# Swapping residues in a minibinder against a YkgJ family protein

The target is a bacterial YkgJ family cysteine cluster protein.

Target sequence: MEPWYREGLRFECLRCGNCCSGRPGHVWVTDGEIKTIADYLEIPEPEFRERYVIRVGEGGMSLAERFNHDCIFFNRTHGCVIYPVRPRQCRTWPFWRAVLLAPEIWDEMARSCPGIGRGRTYRLEEIEALADSA

Starting binder: NEEIRELRRLLERAPGGPQDDAERFLIVFFRAARRNRAIREEGHRLFRERFPDADNALHPLSEAVIRVLERELQ

Here is the predicted structure of the unmutated complex.
Amino acid sequence: MEPWYREGLRFECLRCGNCCSGRPGHVWVTDGEIKTIADYLEIPEPEFRERYVIRVGEGGMSLAERFNHDCIFFNRTHGCVIYPVRPRQCRTWPFWRAVLLAPEIWDEMARSCPGIGRGRTYRLEEIEALADSA
Amino acid sequence: NEEIRELRRLLERAPGGPQDDAERFLIVFFRAARRNRAIREEGHRLFRERFPDADNALHPLSEAVIRVLERELQ
Repeated sequence: MEPWYREGLRFECLRCGNCCSGRPGHVWVTDGEIKTIADYLEIPEPEFRERYVIRVGEGGMSLAERFNHDCIFFNRTHGCVIYPVRPRQCRTWPFWRAVLLAPEIWDEMARSCPGIGRGRTYRLEEIEALADSA
Repeated sequence: NEEIRELRRLLERAPGGPQDDAERFLIVFFRAARRNRAIREEGHRLFRERFPDADNALHPLSEAVIRVLERELQ
């Protein structure tokens, strides 16, 4: 049975920051992503881990937050300063399996992410690739 | 009832990052709550209890799931 989004979905990141700011939350990162971001910023990996990565519980590593709970790499003037190398969690949004459960959920998420329903059309194959990589 | 057991089982697992478990929980929750209306409030409460540090997108997503379920019951 074909998914309800078989004709594609429109999305464009408007750099609004709603997913990067406003309340406690974590941007989960792997060792590989830490290395990629550190290289992009030209920061030695041990220094990057010390300054920008926190361990959360037993299972995870997250990017640090500012005092106001914004992601450490989100700037309200410039947006995400690591956008080209942002973690998989951020890079695959909004094409997560939970968002794709039903068209009503997709439409409801536009209340939080103004880029939903805008921009170019992602074809079914692209959506599946992003959802599988998330 | 069996769906509540599945939700509780997901709460006991901790493989990978918490986002993977949280997202899978929401998927199972949405599907179960459509079949069994008793699950709706319990599942949302369990999500908030288990994933208080979920990222900023997952909390609004859990609320969107609830709002869609509520509209279907009207």

All structures and effects described here come from computer prediction rather than measurement.

## Trial 1: L58F/R67Y

Q: What do two aromatic swaps, L58F/R67Y, do to the starting binder?

A: Predicted binding is much weaker. Originally, in binder helix 4, L58 rests against target W96 and R67 forms a salt bridge with target E108. Tyrosine cannot keep that charge pair, but the variant has no reliable placement, so the cause is uncertain.

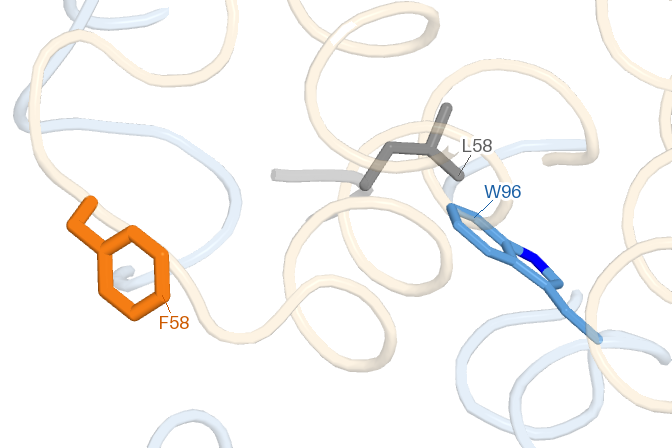
L58F beside target W96, overlaid on the earlier pose, with the old side chain gray, the new one orange and the target blue. Only one of the repeated predictions is pictured each time, with dashes for its possible hydrogen bonds; only those that persist from model to model count as bonds in the text.

## Trial 2: E23V/D55P

Q: What follows when E23V/D55P removes two acidic side chains?

A: The pair is predicted to be very harmful. Binder E23, in helix 2, hydrogen-bonds to the backbone of target R97 and A98, and binder loop residue D55 to target Q89. Neither replacement can make those bonds, perhaps explaining why no convincing complex emerges.

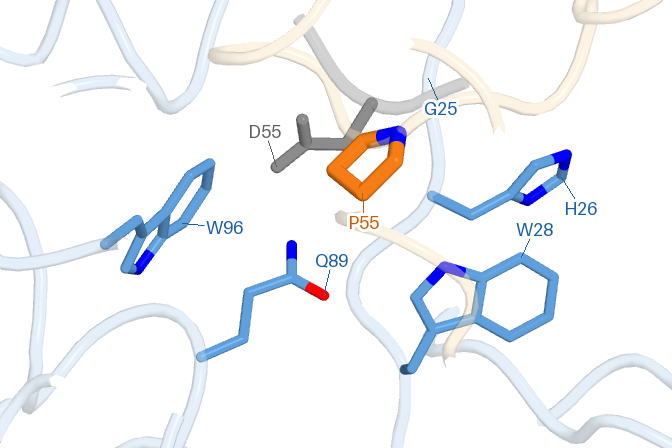
D55P near target H26, W28 and Q89.

## Trial 3: E23Q/N56A

Q: How does E23Q/N56A fare?

A: Predicted binding is essentially unchanged. Binder Q23 keeps the backbone bonds to target R97 and A98, suggesting that hydrogen bonding matters more here than charge. In helix 4, binder A56 loses asparagine's bond to the target R23 backbone. The starting design remains the current lead.

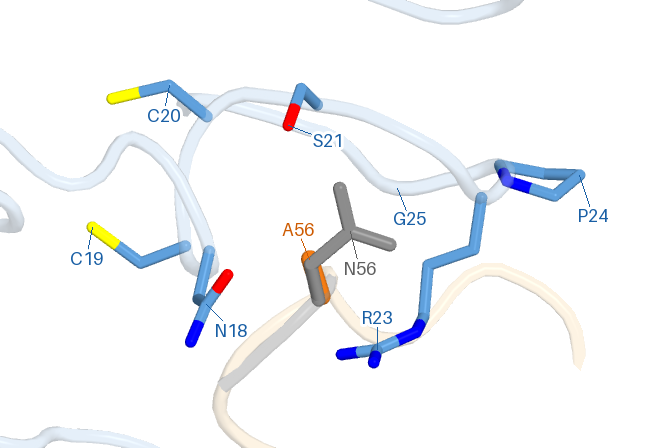
N56A near target C19, R23 and P24.

## Trial 4: Q19H/E23A

Q: What does Q19H/E23A do in helix 2?

A: It gives a far poorer predicted binder, whose position on the target is uncertain. Binder Q19 normally lies against target Q89 and W96. Alanine at binder position 23 cannot supply side-chain hydrogen bonds, a plausible cause, though the histidine may contribute.

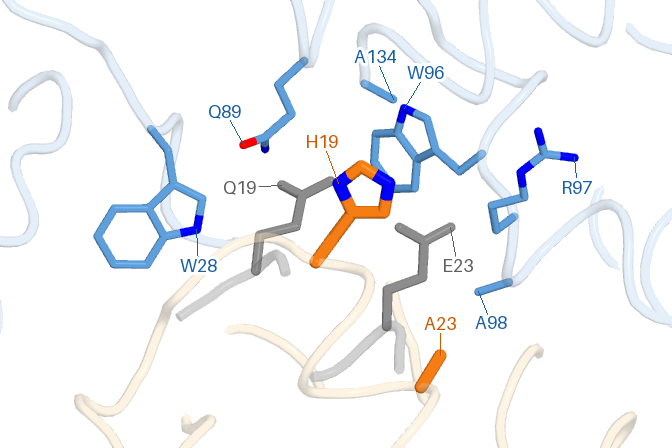
Q19H/E23A with target Q89, W96, R97 and A98.

## Trial 5: D20I/I27K

Q: How does helix 2 respond to D20I/I27K?

A: Predicted binding is sharply reduced. Beforehand, binder D20 only grazes target A134, while binder I27 nestles against target R97, A98 and L101. Lysine may suit that partly nonpolar, arginine-bearing patch badly, but there is no dependable pose to check.

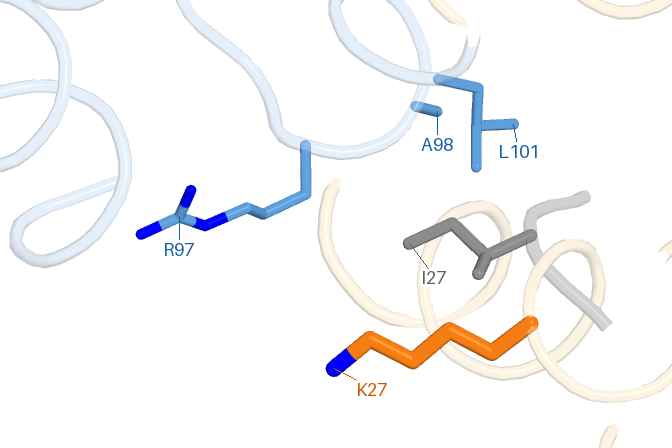
I27K overlaid on the earlier pose, beside target R97, A98 and L101.

## Trial 6: D55S/P60R

Q: What comes of D55S/P60R, in the loop and helix 4?

A: Predicted binding is stronger, and both swaps enter the current lead. Binder S55 gives up the hydrogen bond to target Q89, and binder R60 trades proline's packing against target R23 for glancing contact with target N18, M109 and S112. Meanwhile, binder D53 gains packing against target W28 and V56, plus a backbone hydrogen bond with that tryptophan. The benefit may therefore come from the loop resettling, with neither swap separately creditable.

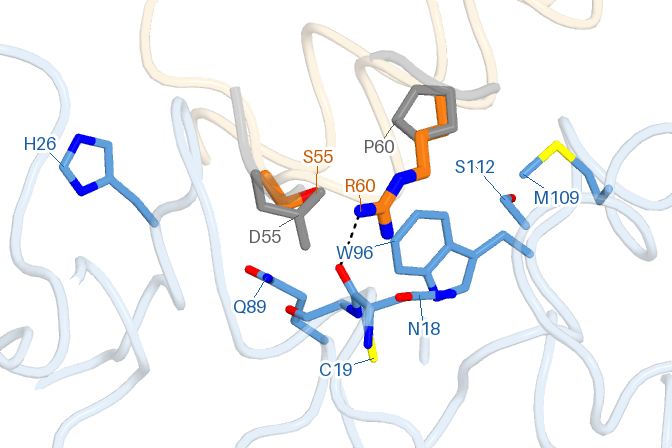
D55S/P60R with target N18, H26, Q89 and S112.

## Trial 7: L58M/H59Q

Q: What happens with the neighboring swaps L58M/H59Q?

A: They are predicted to be helpful and join the current lead. Binder M58 lies against target W96, as leucine did. Where binder H59 touched target P24, glutamine hydrogen-bonds to that residue's backbone and to target R23. The backbone bond between binder D53 and target W28 is lost. The new polar contacts, methionine's flexibility or both could explain the gain.

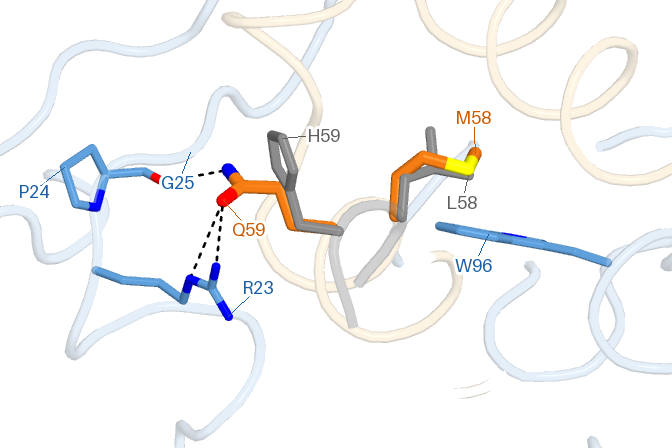
L58M/H59Q with target R23, P24 and W96.

## Trial 8: E23R/L26F

Q: What do the larger side chains of E23R/L26F bring to helix 2?

A: Predicted binding is much weaker. Binder R23 touches target R97 but loses the backbone bonds, and a salt bridge from binder D20 to target R88 disappears. Binder position 26 only brushes the target with either residue, so arginine seems the likelier cause.

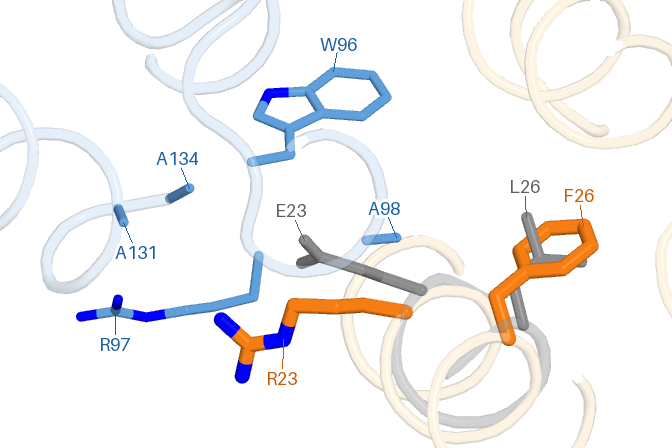
E23R/L26F with target W96, R97 and A98.

## Trial 9: D53E/L61M

Q: How do the conservative swaps D53E/L61M turn out?

A: The result is a poorer predicted binder. Binder E53 keeps contact with target H26 but leaves target W28 and V56. Binder M61 retains leucine's contacts with target A98, V99 and M109, adding W96. Lost loop packing may be responsible.

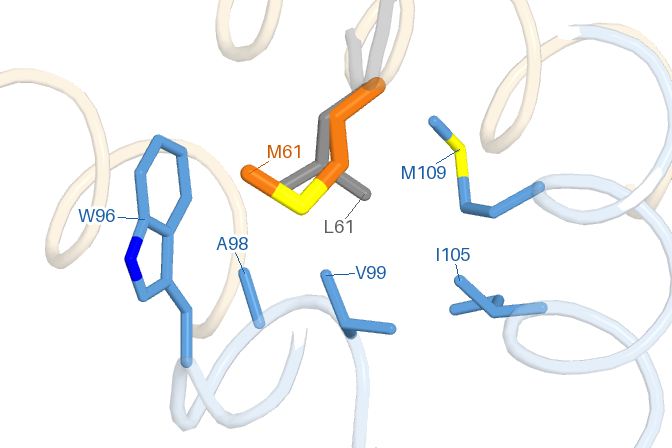
L61M among target W96, A98, V99 and M109.

## Trial 10: P52F/E72R

Q: What is the effect of P52F/E72R, in the loop and helix 4?

A: The pair is predicted to be harmless, but is not kept. Neither position steadily contacts the target, before or after. Binder Q59 loses its hydrogen bond to target R23, suggesting that this bond is dispensable.

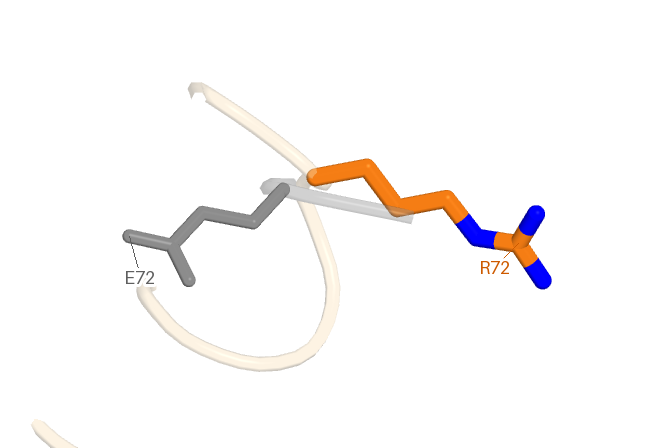
E72R, with no target residue near enough to draw.

## Trial 11: N56D/V68R

Q: What happens when N56D/V68R adds charges to helix 4?

A: Predicted binding is reduced. Binder D56 and R68 form salt bridges with target R23 and E104, respectively. However, asparagine's contacts with target C19 and the S21 backbone vanish, as do hydrogen bonds from binder Q59 and R60. The new charge pairs apparently do not repay these losses.

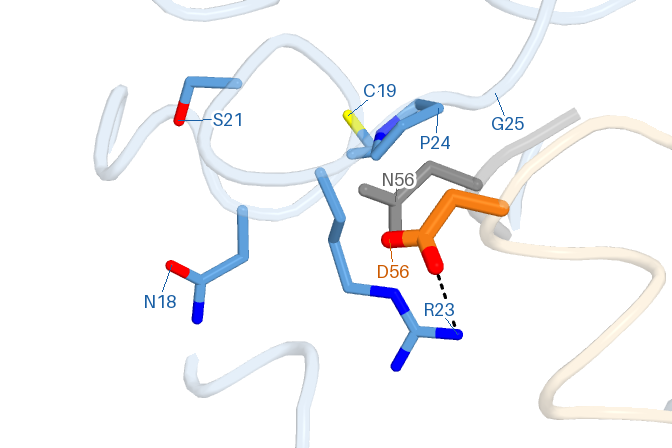
N56D near target C19, S21 and R23.

## Trial 12: R60F/V68E

Q: How does R60F/V68E compare with the current lead?

A: It is a far poorer predicted binder. Binder F60 lies against target N18, R23 and S112 but lacks arginine's bond to the target N18 backbone. Binder E68 replaces a nonpolar contact with a negative charge beside target E104, and binder R71 loses its salt bridge to target E108. Repulsion and lost bonds may both contribute.

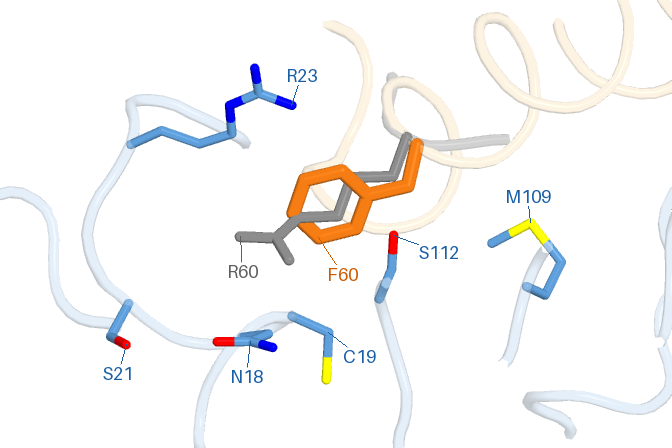
R60F near target N18, R23 and S112.

## Trial 13: M58I/R71P

Q: What does M58I/R71P do at opposite ends of helix 4?

A: Predicted binding is weaker. Binder I58 still meets target W96, but binder P71 loses the salt bridge to target E108. Proline may also distort the helix, and isoleucine's branching could carry its own cost.

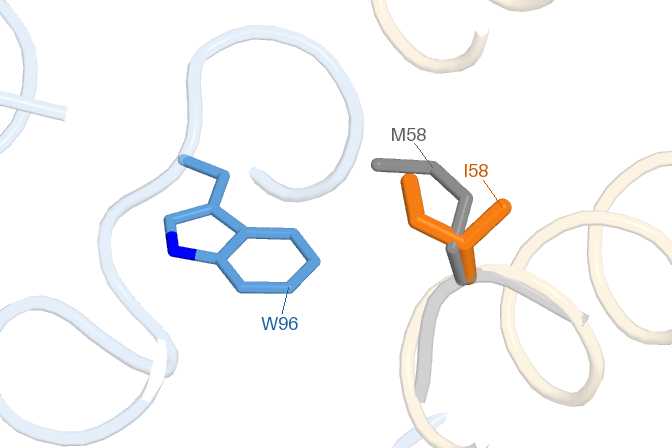
M58I beside target W96.

## Trial 14: P18F/A57F

Q: What results from the added rings of P18F/A57F?

A: They are predicted to be harmful. Binder F18 touches target W28, as proline did. Binder F57 keeps alanine's contacts with target W93 and W96 and also reaches target N18, C19, S112 and C113. Binder Q59 and V68 lose contacts, hinting that the bulk displaces helix 4.

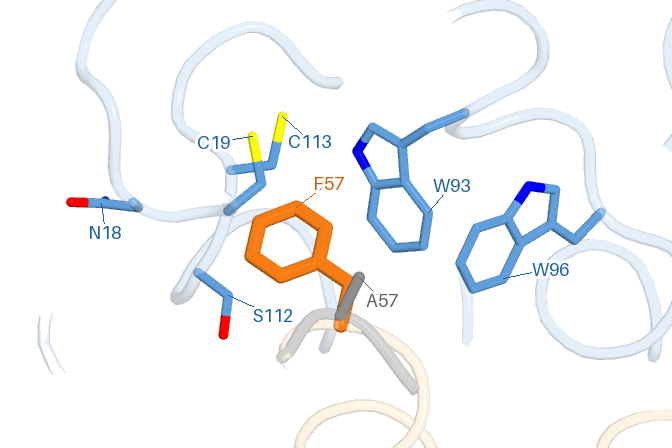
A57F among target C19, W93, W96 and C113.

## Trial 15: N56H/R60E

Q: What does N56H/R60E, with its charge reversal, do?

A: Predicted binding is about the same, so the current lead stands. Binder H56 bonds to the target backbone at R23 and G25 instead of S21. Binder E60 exchanges a bond to target N18 for a salt bridge with target R23. These trades may roughly cancel.

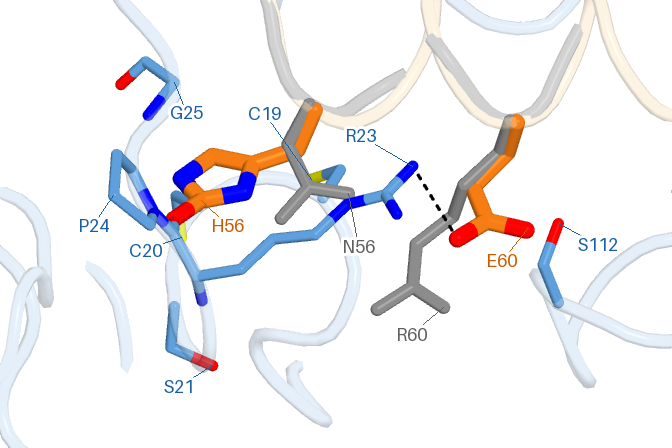
N56H/R60E with target S21, R23, G25 and S112.

## Trial 16: A64H/V65Y

Q: How does enlarging the middle of helix 4 with A64H/V65Y work out?

A: It is predicted to be harmless, though it is not carried forward. Binder H64 adds hydrogen bonds to target E108 and S112. Binder Y65 bonds to the target A98 backbone, whereas valine only skimmed target I105. Contacts lost by binder E23, F30 and Q59 may offset these gains.

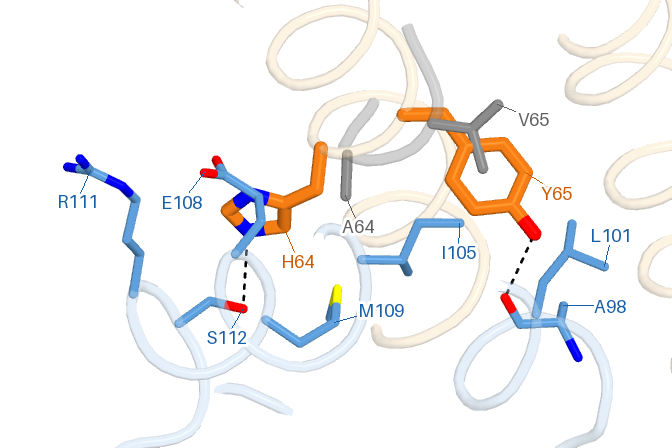
A64H/V65Y with target A98, I105, E108 and S112.

## Trial 17: F30K/A57V

Q: What follows from F30K/A57V, in helices 2 and 4?

A: Predicted binding is greatly reduced. Binder F30 covers target L101, A102 and I105, while lysine reaches only I105. Binder V57 keeps both target tryptophans and adds target C19, which binder N56 loses. Lost nonpolar packing and crowding are both plausible causes.

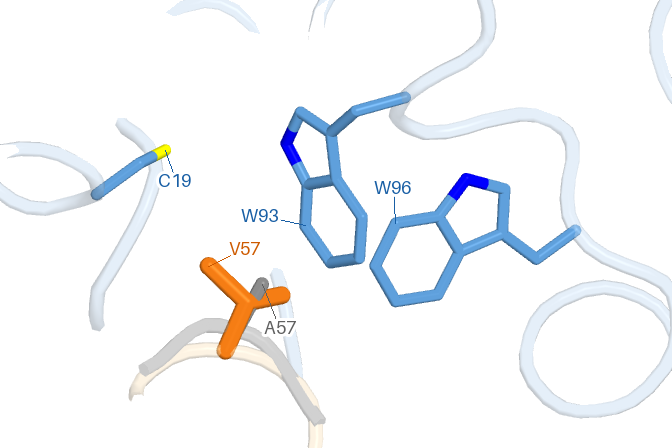
A57V beside target C19, W93 and W96.

## The design with D55S/L58M/H59Q/P60R

The best design overall comes from trial 7 and is a far better predicted binder than the start.

Final sequence: NEEIRELRRLLERAPGGPQDDAERFLIVFFRAARRNRAIREEGHRLFRERFPDASNAMQRLSEAVIRVLERELQ

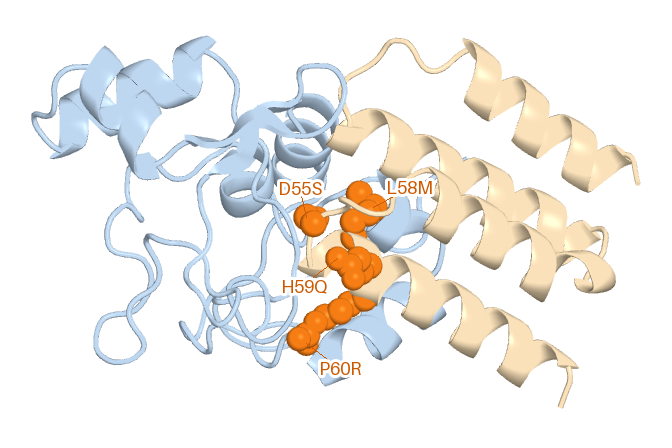
The final complex, with the target pale blue, the binder pale orange and the D55S/L58M/H59Q/P60R side chains as orange spheres.

## What this target wants

Because every swap came paired, single-position preferences are inferences.

The predictions favor nonpolar binder residues at I27, F30, L61 and V68, covering the target surface around A98, L101, I105 and M109. Against the target tryptophans W93 and W96, they favor a small binder A57, with M58 alongside.

Around this core, they favor glutamate or glutamine at binder position 23 to bond with the target R97 and A98 backbone, binder D53 against target W28, and binder R67 and R71 opposite target E108. Binder S55 with R60, and M58 with Q59, improve predicted binding as pairs, although positions 56, 60, 64 and 65 accept some alternatives.

The predictions argue against removing the hydrogen bonds at binder position 23, charging positions 27, 30 or 68, enlarging 57, or placing proline at 71. Extra contacts bring no predicted gain when they merely displace useful ones.